A minibinder against the C-terminal domain of elongation factor Tu

The surface covered by this binder was a patch of β-strands and neighbouring loops, together with the long N-terminal stretch of the target, a bacterial protein containing an EF-Tu/EF1A C-terminal domain. The binder had 74 residues and four helices. All structures and binding effects described here were computed, not measured.

Target: MFSFTDNLDIVDNKPIVVLAKIAMAPTDKGGRIGPFTKGLRPNHNFGSEEDRIFYIGQIEVPESEWVYPGETRELSITFLNARGLAEMLTPGRTWRIQEGPKLIGTGTVIAIE

Starting binder: SMSREEQLEFAKEKLEELDSMSEHKIFNLLVGLVLVDSPEMPIREILEMVKKMTFEERIEYARELLKKRIKELQ

The predicted pose of the binder on its target:
Amino acid sequence: MFSFTDNLDIVDNKPIVVLAKIAMAPTDKGGRIGPFTKGLRPNHNFGSEEDRIFYIGQIEVPESEWVYPGETRELSITFLNARGLAEMLTPGRTWRIQEGPKLIGTGTVIAIE
Amino acid sequence: SMSREEQLEFAKEKLEELDSMSEHKIFNLLVGLVLVDSPEMPIREILEMVKKMTFEERIEYARELLKKRIKELQ
Repeated sequence: MFSFTDNLDIVDNKPIVVLAKIAMAPTDKGGRIGPFTKGLRPNHNFGSEEDRIFYIGQIEVPESEWVYPGETRELSITFLNARGLAEMLTPGRTWRIQEGPKLIGTGTVIAIE
Repeated sequence: SMSREEQLEFAKEKLEELDSMSEHKIFNLLVGLVLVDSPEMPIREILEMVKKMTFEERIEYARELLKKRIKELQ
């Protein structure tokens, strides 16, 4: 669930869109129980488990498709352009994708769109 | 990642601060409030909606959403 402690210091009302490799954790390794489709806005942690740096981003899933635990997909992410984020979004950068404390997957930047 | 009590306290604080907040802070707060209130609304749609509002409209809508959130959390 979104929290007001996420980074909402938006510095540009134009979002940042990236193409990323999204690797979903398998359910039996702590990932989501079920799949997701369009509109998922998990916590995008560009820090560590201990020193979290959360940014808000929507994982874009094509119409009528679902992304399952254990699956790896190339998907676009629409991020709110908050202070500090643009500098970290470079090809090859990885980050943790969480729902609260639960690590549901990882992302790796392929390209900035 | 905030407890229910922390969320309630935050919302009450922002409601009290609302009329003294800068335009930039109002924009950011309102985007956050709409994200919570409309979890299925795409980010681009939220940004376009808020961008089209006047400063006064943003204040009034933020007030509405803060009051709604406080009722939900009590």

At each step a script edited two binder residues in the incumbent, the best design so far. Edited residues are always the binder's, and the partners they touch are the target's.

The first step changed phenylalanine 27 to leucine and arginine 44 to isoleucine, which had rested on Asn13 and Pro15 respectively. In this binder, the pair was predicted to reduce binding. No reliable pose emerged; the shorter side chains may have fallen short of their partners.

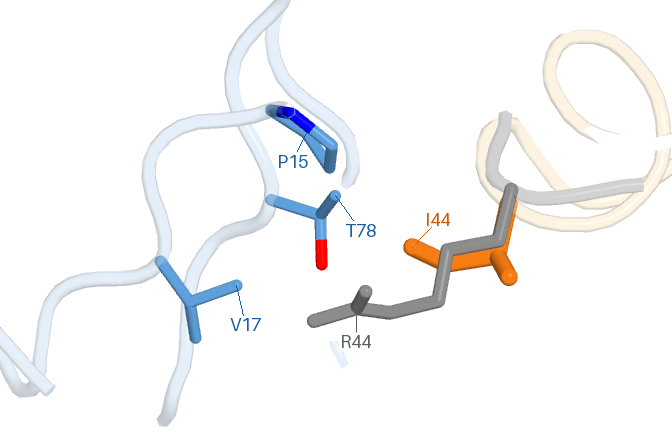
Arginine 44 to isoleucine near target Pro15, Val17 and Thr78, with the old side chain gray, the new one orange and target residues blue. Dashes in these pictures mark polar contacts in a single prediction; the text follows the consensus of the predictions, so the two can differ.

Next came asparagine 28 to aspartate and isoleucine 43 to leucine. Asn28 touched Leu8 and Ile10 and hydrogen-bonded to the Leu8 backbone. Ile43 lay against Arg41, Gly57, Gln58, Thr78 and Leu80, its backbone bonded to Gln58. With these edits, the modelled association seemed to deteriorate sharply. The binder could not be placed confidently. Both edits look conservative, but aspartate loses the amide donor and leucine moves a branch point.

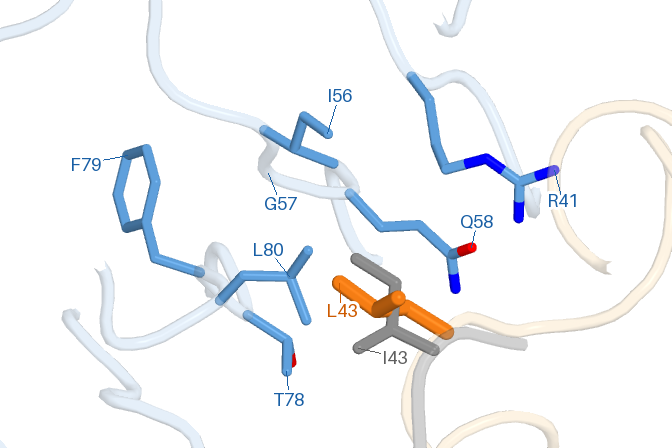
Isoleucine 43 to leucine among target Arg41, Gly57, Gln58, Thr78 and Leu80.

Step three changed serine 1 to tyrosine and asparagine 28 to tyrosine. Ser1 only grazed Met1, Ser3 and Thr5, while Asn28 sat on Leu8 and Ile10. Against the incumbent, predicted binding was far weaker. The pose was uncertain, perhaps because a ring at 28 crowded the target loop.

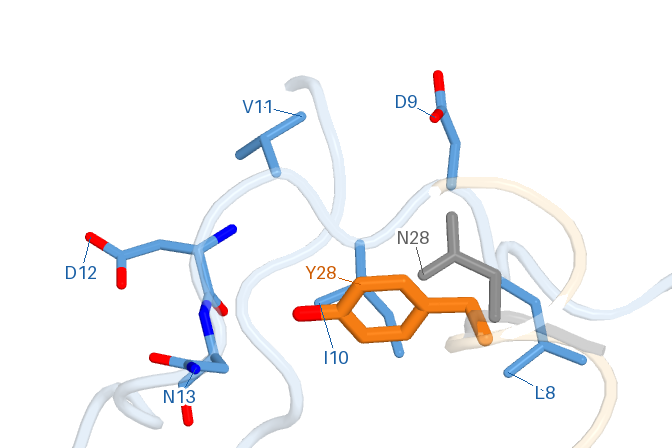
Asparagine 28 to tyrosine, overlaid on the earlier pose beside target Leu8, Asp9 and Ile10.

Step four changed phenylalanine 27 to tyrosine and arginine 69 to leucine. Phe27 lay on Asn13, and Arg69, in helix 4, brushed Met1. The computed verdict was beneficial, and this became the incumbent. Tyr27 now packed on Ile10, Leu69 had no steady partner, and binder Met2 reached target Phe4. The ring may have found a better hydrophobic seat, though the edits cannot be separated.

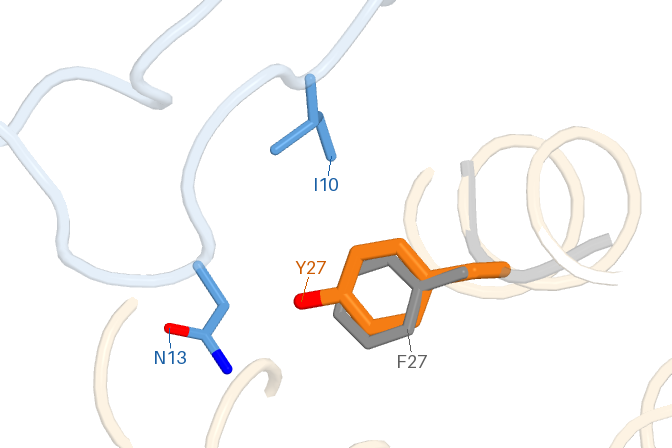
Phenylalanine 27 to tyrosine beside target Ile10 and Asn13.

Then came methionine 41 to asparagine, where the backbone bonded to Arg41, and isoleucine 43 to tyrosine, over Gly57, Gln58 and Thr78. The pair was predicted to reduce binding greatly. No dependable pose remained; tyrosine was plausibly too large for so enclosed a site.

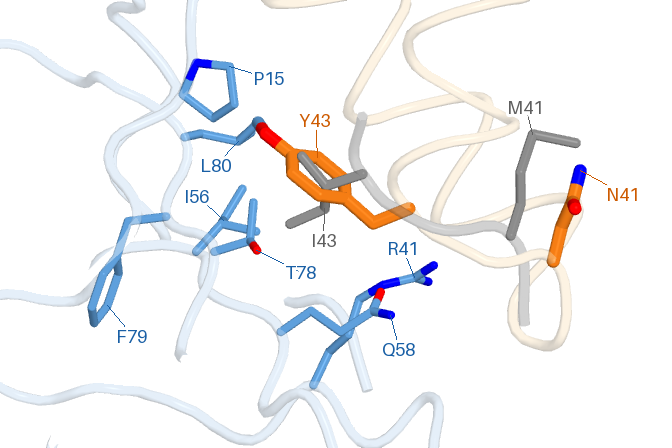
Isoleucine 43 to tyrosine and methionine 41 to asparagine near target Arg41, Gln58, Thr78 and Leu80.

Step six changed asparagine 28 to leucine, beside Leu8 and Ile10, and leucine 35 to tyrosine. Leu35 touched Arg41 and Ile56, with a backbone bond to Arg41. The modelled association seemed to deteriorate badly. The placement was unresolved. Leucine cannot supply the amide's hydrogen bond, and tyrosine may have overfilled the space at 35.

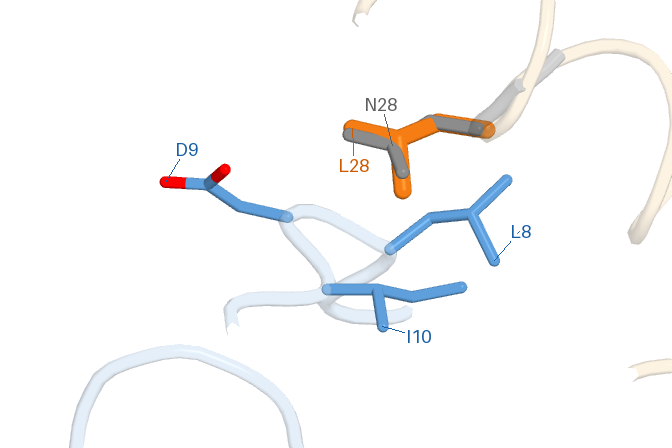
Asparagine 28 to leucine, superposed on the earlier pose beside target Leu8, Asp9 and Ile10.

Step seven changed tyrosine 27 to isoleucine and leucine 47 to isoleucine, whose partners had been Ile10 for the first and Pro15 and Leu80 for the second. Compared with the incumbent, predicted binding was much weaker. There was no trustworthy pose. Both replacements stayed hydrophobic, suggesting that shape mattered, and β-branching is also less comfortable in a helix.

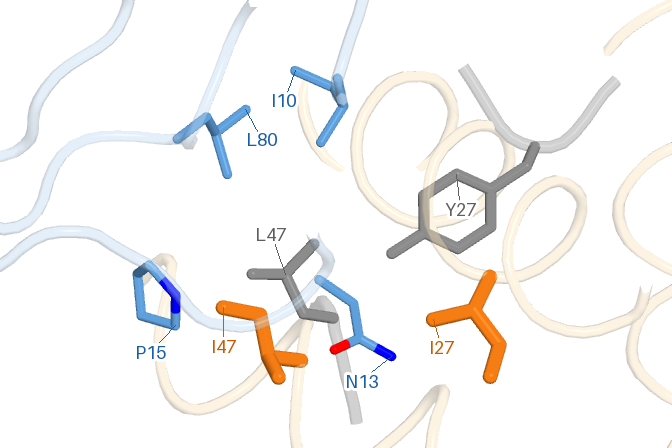
Leucine 47 to isoleucine and tyrosine 27 to isoleucine near target Ile10, Asn13, Pro15 and Leu80.

Step eight changed isoleucine 46 to leucine, at a glancing contact with Arg41, and leucine 47 to lysine, over Pro15 and Leu80. The computed verdict was strongly detrimental. The binder found no clear position; a charge probably suited that nonpolar patch poorly.

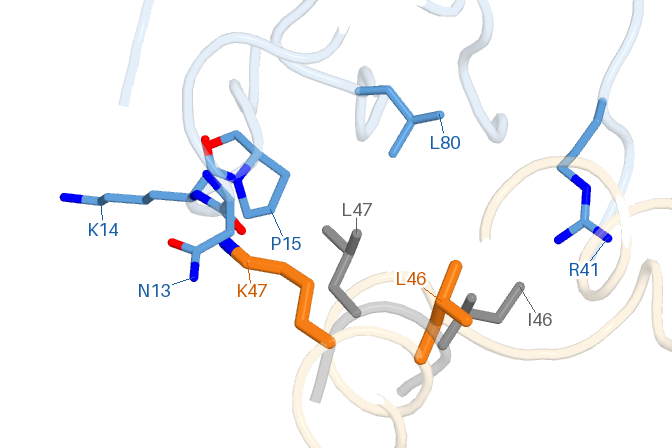
Leucine 47 to lysine and isoleucine 46 to leucine, overlaid on the earlier pose near target Pro15, Arg41 and Leu80.

Step nine changed methionine 2 to tyrosine, where it lay on Phe4, and leucine 35 to isoleucine, against Arg41 and Ile56. In this binder, the edits were expected to reduce binding markedly. Tyr2 moved to Thr5. Ile35 kept the backbone bond and Ile56 but packed on Leu80 instead of Arg41, and binder Tyr27 gained a hydrogen bond to target Asn13. These modest shifts did not explain so large a loss.

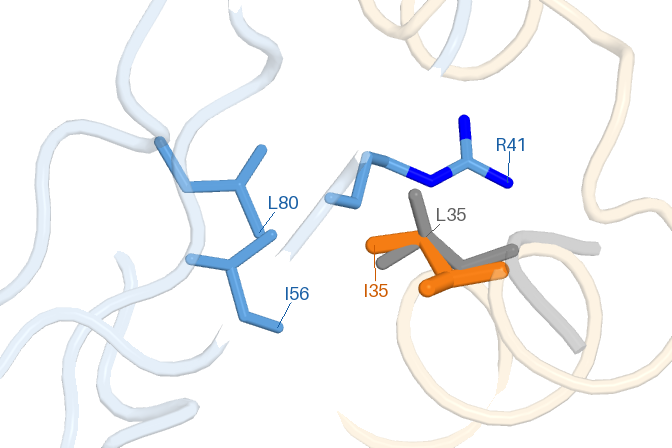
Leucine 35 to isoleucine beside target Arg41, Ile56 and Leu80.

Next were methionine 2 to glutamine, at the Phe4 contact, and leucine 47 to phenylalanine, on Pro15 and Leu80. With them, the modelled association seemed to deteriorate severely. No convincing pose was found. Glutamine offered less nonpolar surface, and the ring may have fitted worse than leucine.

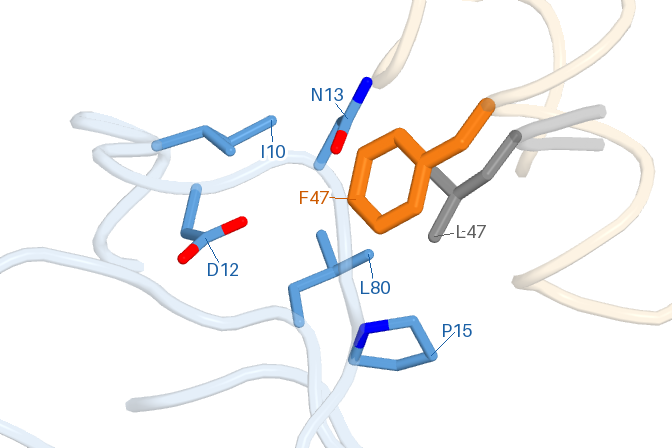
Leucine 47 to phenylalanine near target Ile10, Pro15 and Leu80.

Step eleven changed lysine 25 to arginine and leucine 29 to arginine, both in helix 2 and neither in steady contact with the target. Against the incumbent, predicted binding was stronger, and both were kept. Arg25 remained free, but Arg29 hydrogen-bonded to the Phe4 backbone. In helix 1, binder Gln7 and Ala11 gained target Phe4, and binder Phe10 gained Thr5. Binder Met2 left Phe4, while binder His24 and Asn28 lost their bonds to Asp9 and Leu8. The target's N-terminal stretch had apparently resettled against helix 1.

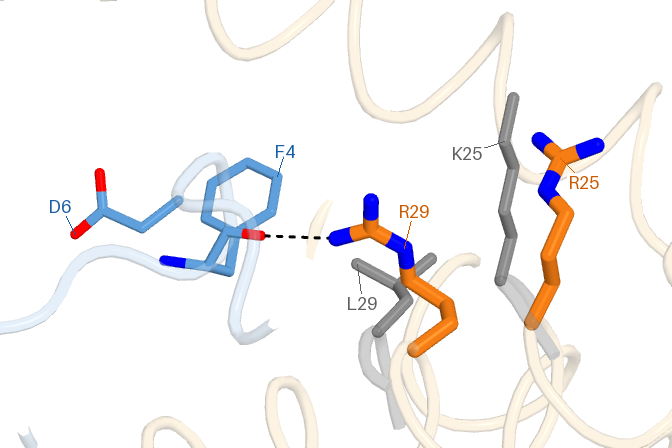
Leucine 29 to arginine and lysine 25 to arginine, with target Phe4 and Asp6.

Step twelve changed phenylalanine 10 to valine, against Phe4 and Thr5, and lysine 51 to glycine, which had no steady partner. The computed verdict was beneficial, giving a new incumbent. Val10 kept both contacts and Gly51 made none. Binder Lys14 now packed on target Phe4 and Thr5, and binder Asn28 on Leu8, although binder Arg29 and Arg44 lost their bonds to Phe4 and Thr78. The smaller valine may have let the target approach Lys14.

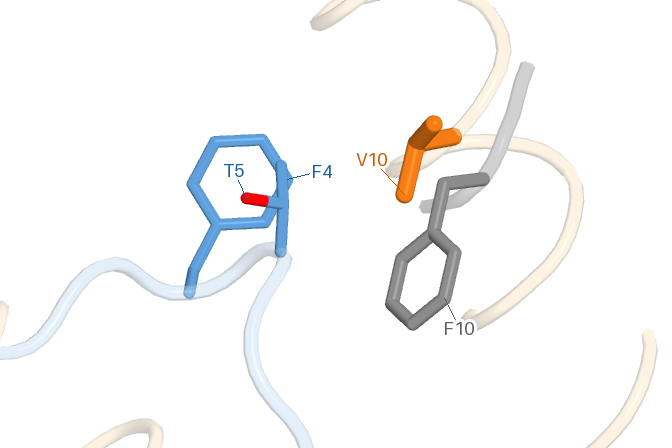
Phenylalanine 10 to valine beside target Phe4 and Thr5.

Step thirteen changed glutamate 16 to alanine and isoleucine 26 to alanine; neither touched the target steadily. The pair was predicted to boost binding and was carried forward. The alanines made no steady contacts either, but binder Lys14 traded packing on target Phe4 for hydrogen bonds to the Phe4 and Asp6 backbone. The effect was presumably indirect, perhaps through how the helices settled together.

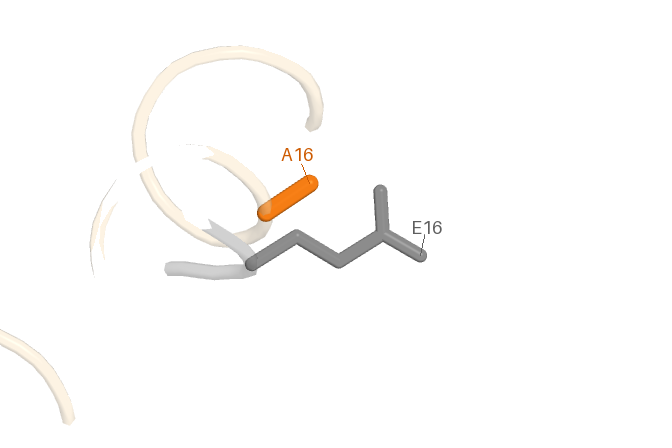
Glutamate 16 to alanine, with no target residue near enough to show.

Step fourteen changed leucine 47 to phenylalanine, over Pro15 and Leu80, and leucine 69 to methionine, at a position that by now touched Phe4. The modelled association seemed to deteriorate steeply. Phe47 kept its partners and added Ile10, and Met69 stayed on Phe4. However, binder Gln7 left Phe4 and binder Lys14 lost its bonds to the Phe4 and Asp6 backbone, so either edit may have dislodged the target's N-terminal stretch.

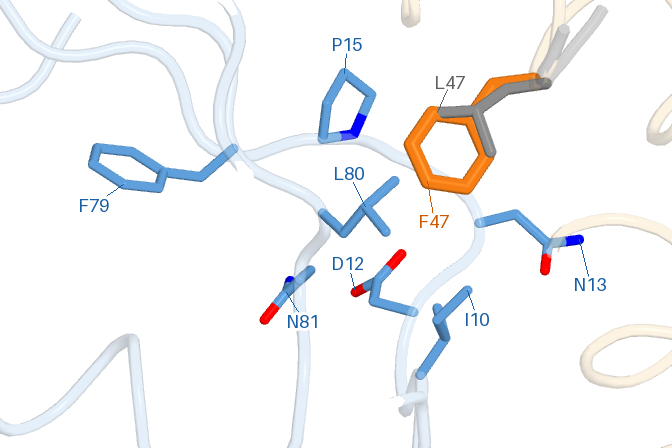
Leucine 47 to phenylalanine among target Ile10, Asn13, Pro15 and Leu80.

Then came asparagine 28 to histidine and leucine 35 to tyrosine. Asn28 now lay along Leu8, Asp9 and Ile10, bonded to the Ile10 backbone, and Leu35 touched Phe2, Arg41 and Ile56. Relative to the incumbent, predicted binding was far weaker. The pose was indeterminate; rings may have been awkward in either site.

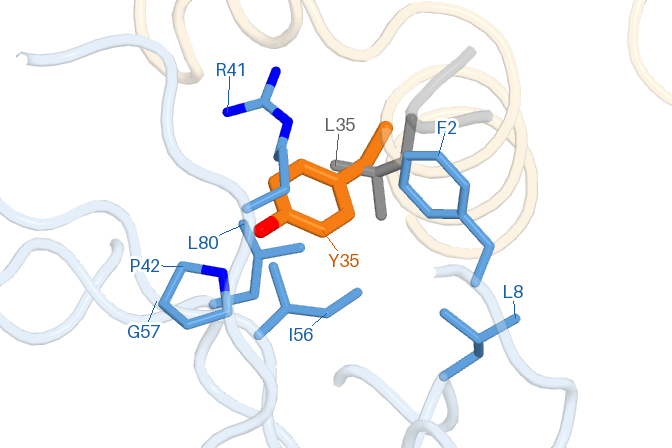
Leucine 35 to tyrosine near target Phe2, Arg41 and Ile56.

Step sixteen changed glutamine 7 to phenylalanine, on Phe4, and asparagine 28 to aspartate, along Leu8 to Ile10. The computed verdict was heavily detrimental. Phe7 shifted to Phe2, and Asp28 bonded to the Asp9 and Ile10 backbone but lost its packing. Binder Met2 left Thr5, and binder Lys14 again lost its bonds to Phe4 and Asp6. A carboxylate beside this acidic loop may have been costly despite its hydrogen bonds.

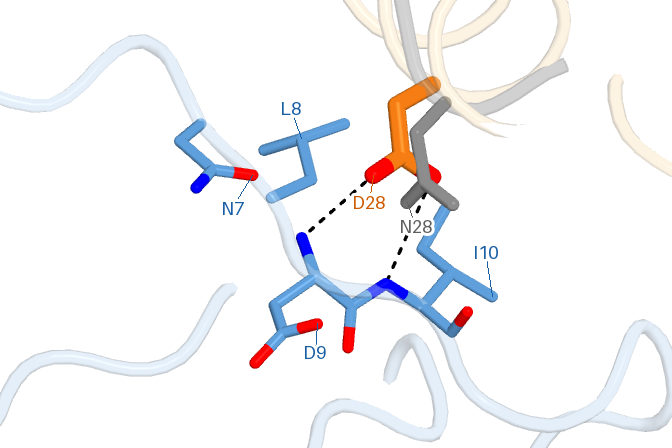
Asparagine 28 to aspartate beside target Leu8, Asp9 and Ile10.

Step seventeen changed tyrosine 27 to serine, on Ile10 and Asn13, and isoleucine 43 to tyrosine, in its site between Arg41 and Leu80. In this binder, the edits were predicted to reduce binding drastically. No credible pose resulted, consistent with too little side chain at 27, too much at 43, or both.

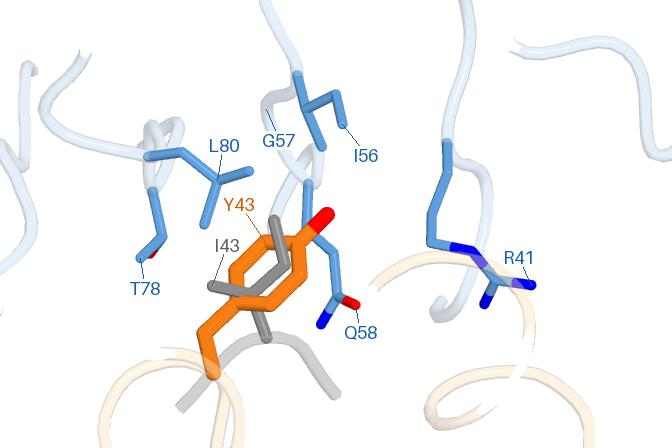
Isoleucine 43 to tyrosine among target Arg41, Gly57, Gln58, Thr78 and Leu80.

The best design was the incumbent from step thirteen, carrying Val10, Ala16, Arg25, Ala26, Tyr27, Arg29, Gly51 and Leu69. It was predicted to bind far better than the start, with a confidently modelled interface.

Final binder: SMSREEQLEVAKEKLAELDSMSEHRAYNRLVGLVLVDSPEMPIREILEMVGKMTFEERIEYARELLKKLIKELQ

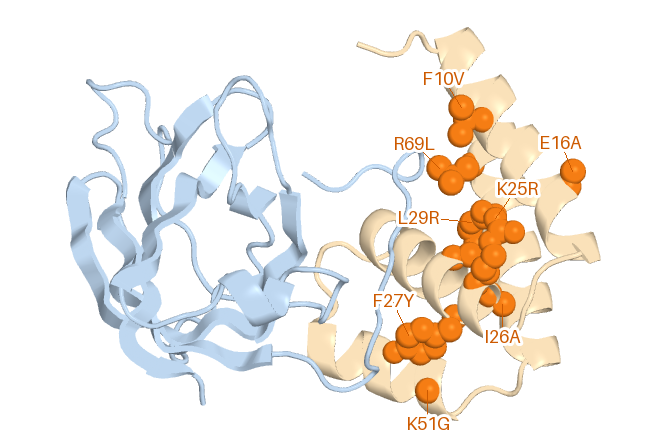
The final complex, target pale blue and binder pale orange, with side chains that differ from the start as orange spheres.

Although edits always came in pairs, the predictions favored a consistent core. The binder wanted isoleucine at 43 over target Gly57, Gln58 and Thr78, leucine at 47 on Pro15 and Leu80, and leucine at 35 against Phe2, Arg41 and Ile56, with its backbone at 35, 38, 39 and 41 bonded to Arg41. The target loop around Ile10 favored an aromatic ring at binder position 27, a small neutral amide at 28 and the untested valine at 31. Gains accompanied closer contact with target residues Phe4 to Asn7, held by binder Gln7, Val10, Ala11, Lys14 and Leu69. The predictions argued against losing the ring at 27, putting charge at 28 or 47, and placing rings at 28, 35, 43 or 47. Even swaps between leucine and isoleucine in that core appeared only in designs that fared far worse.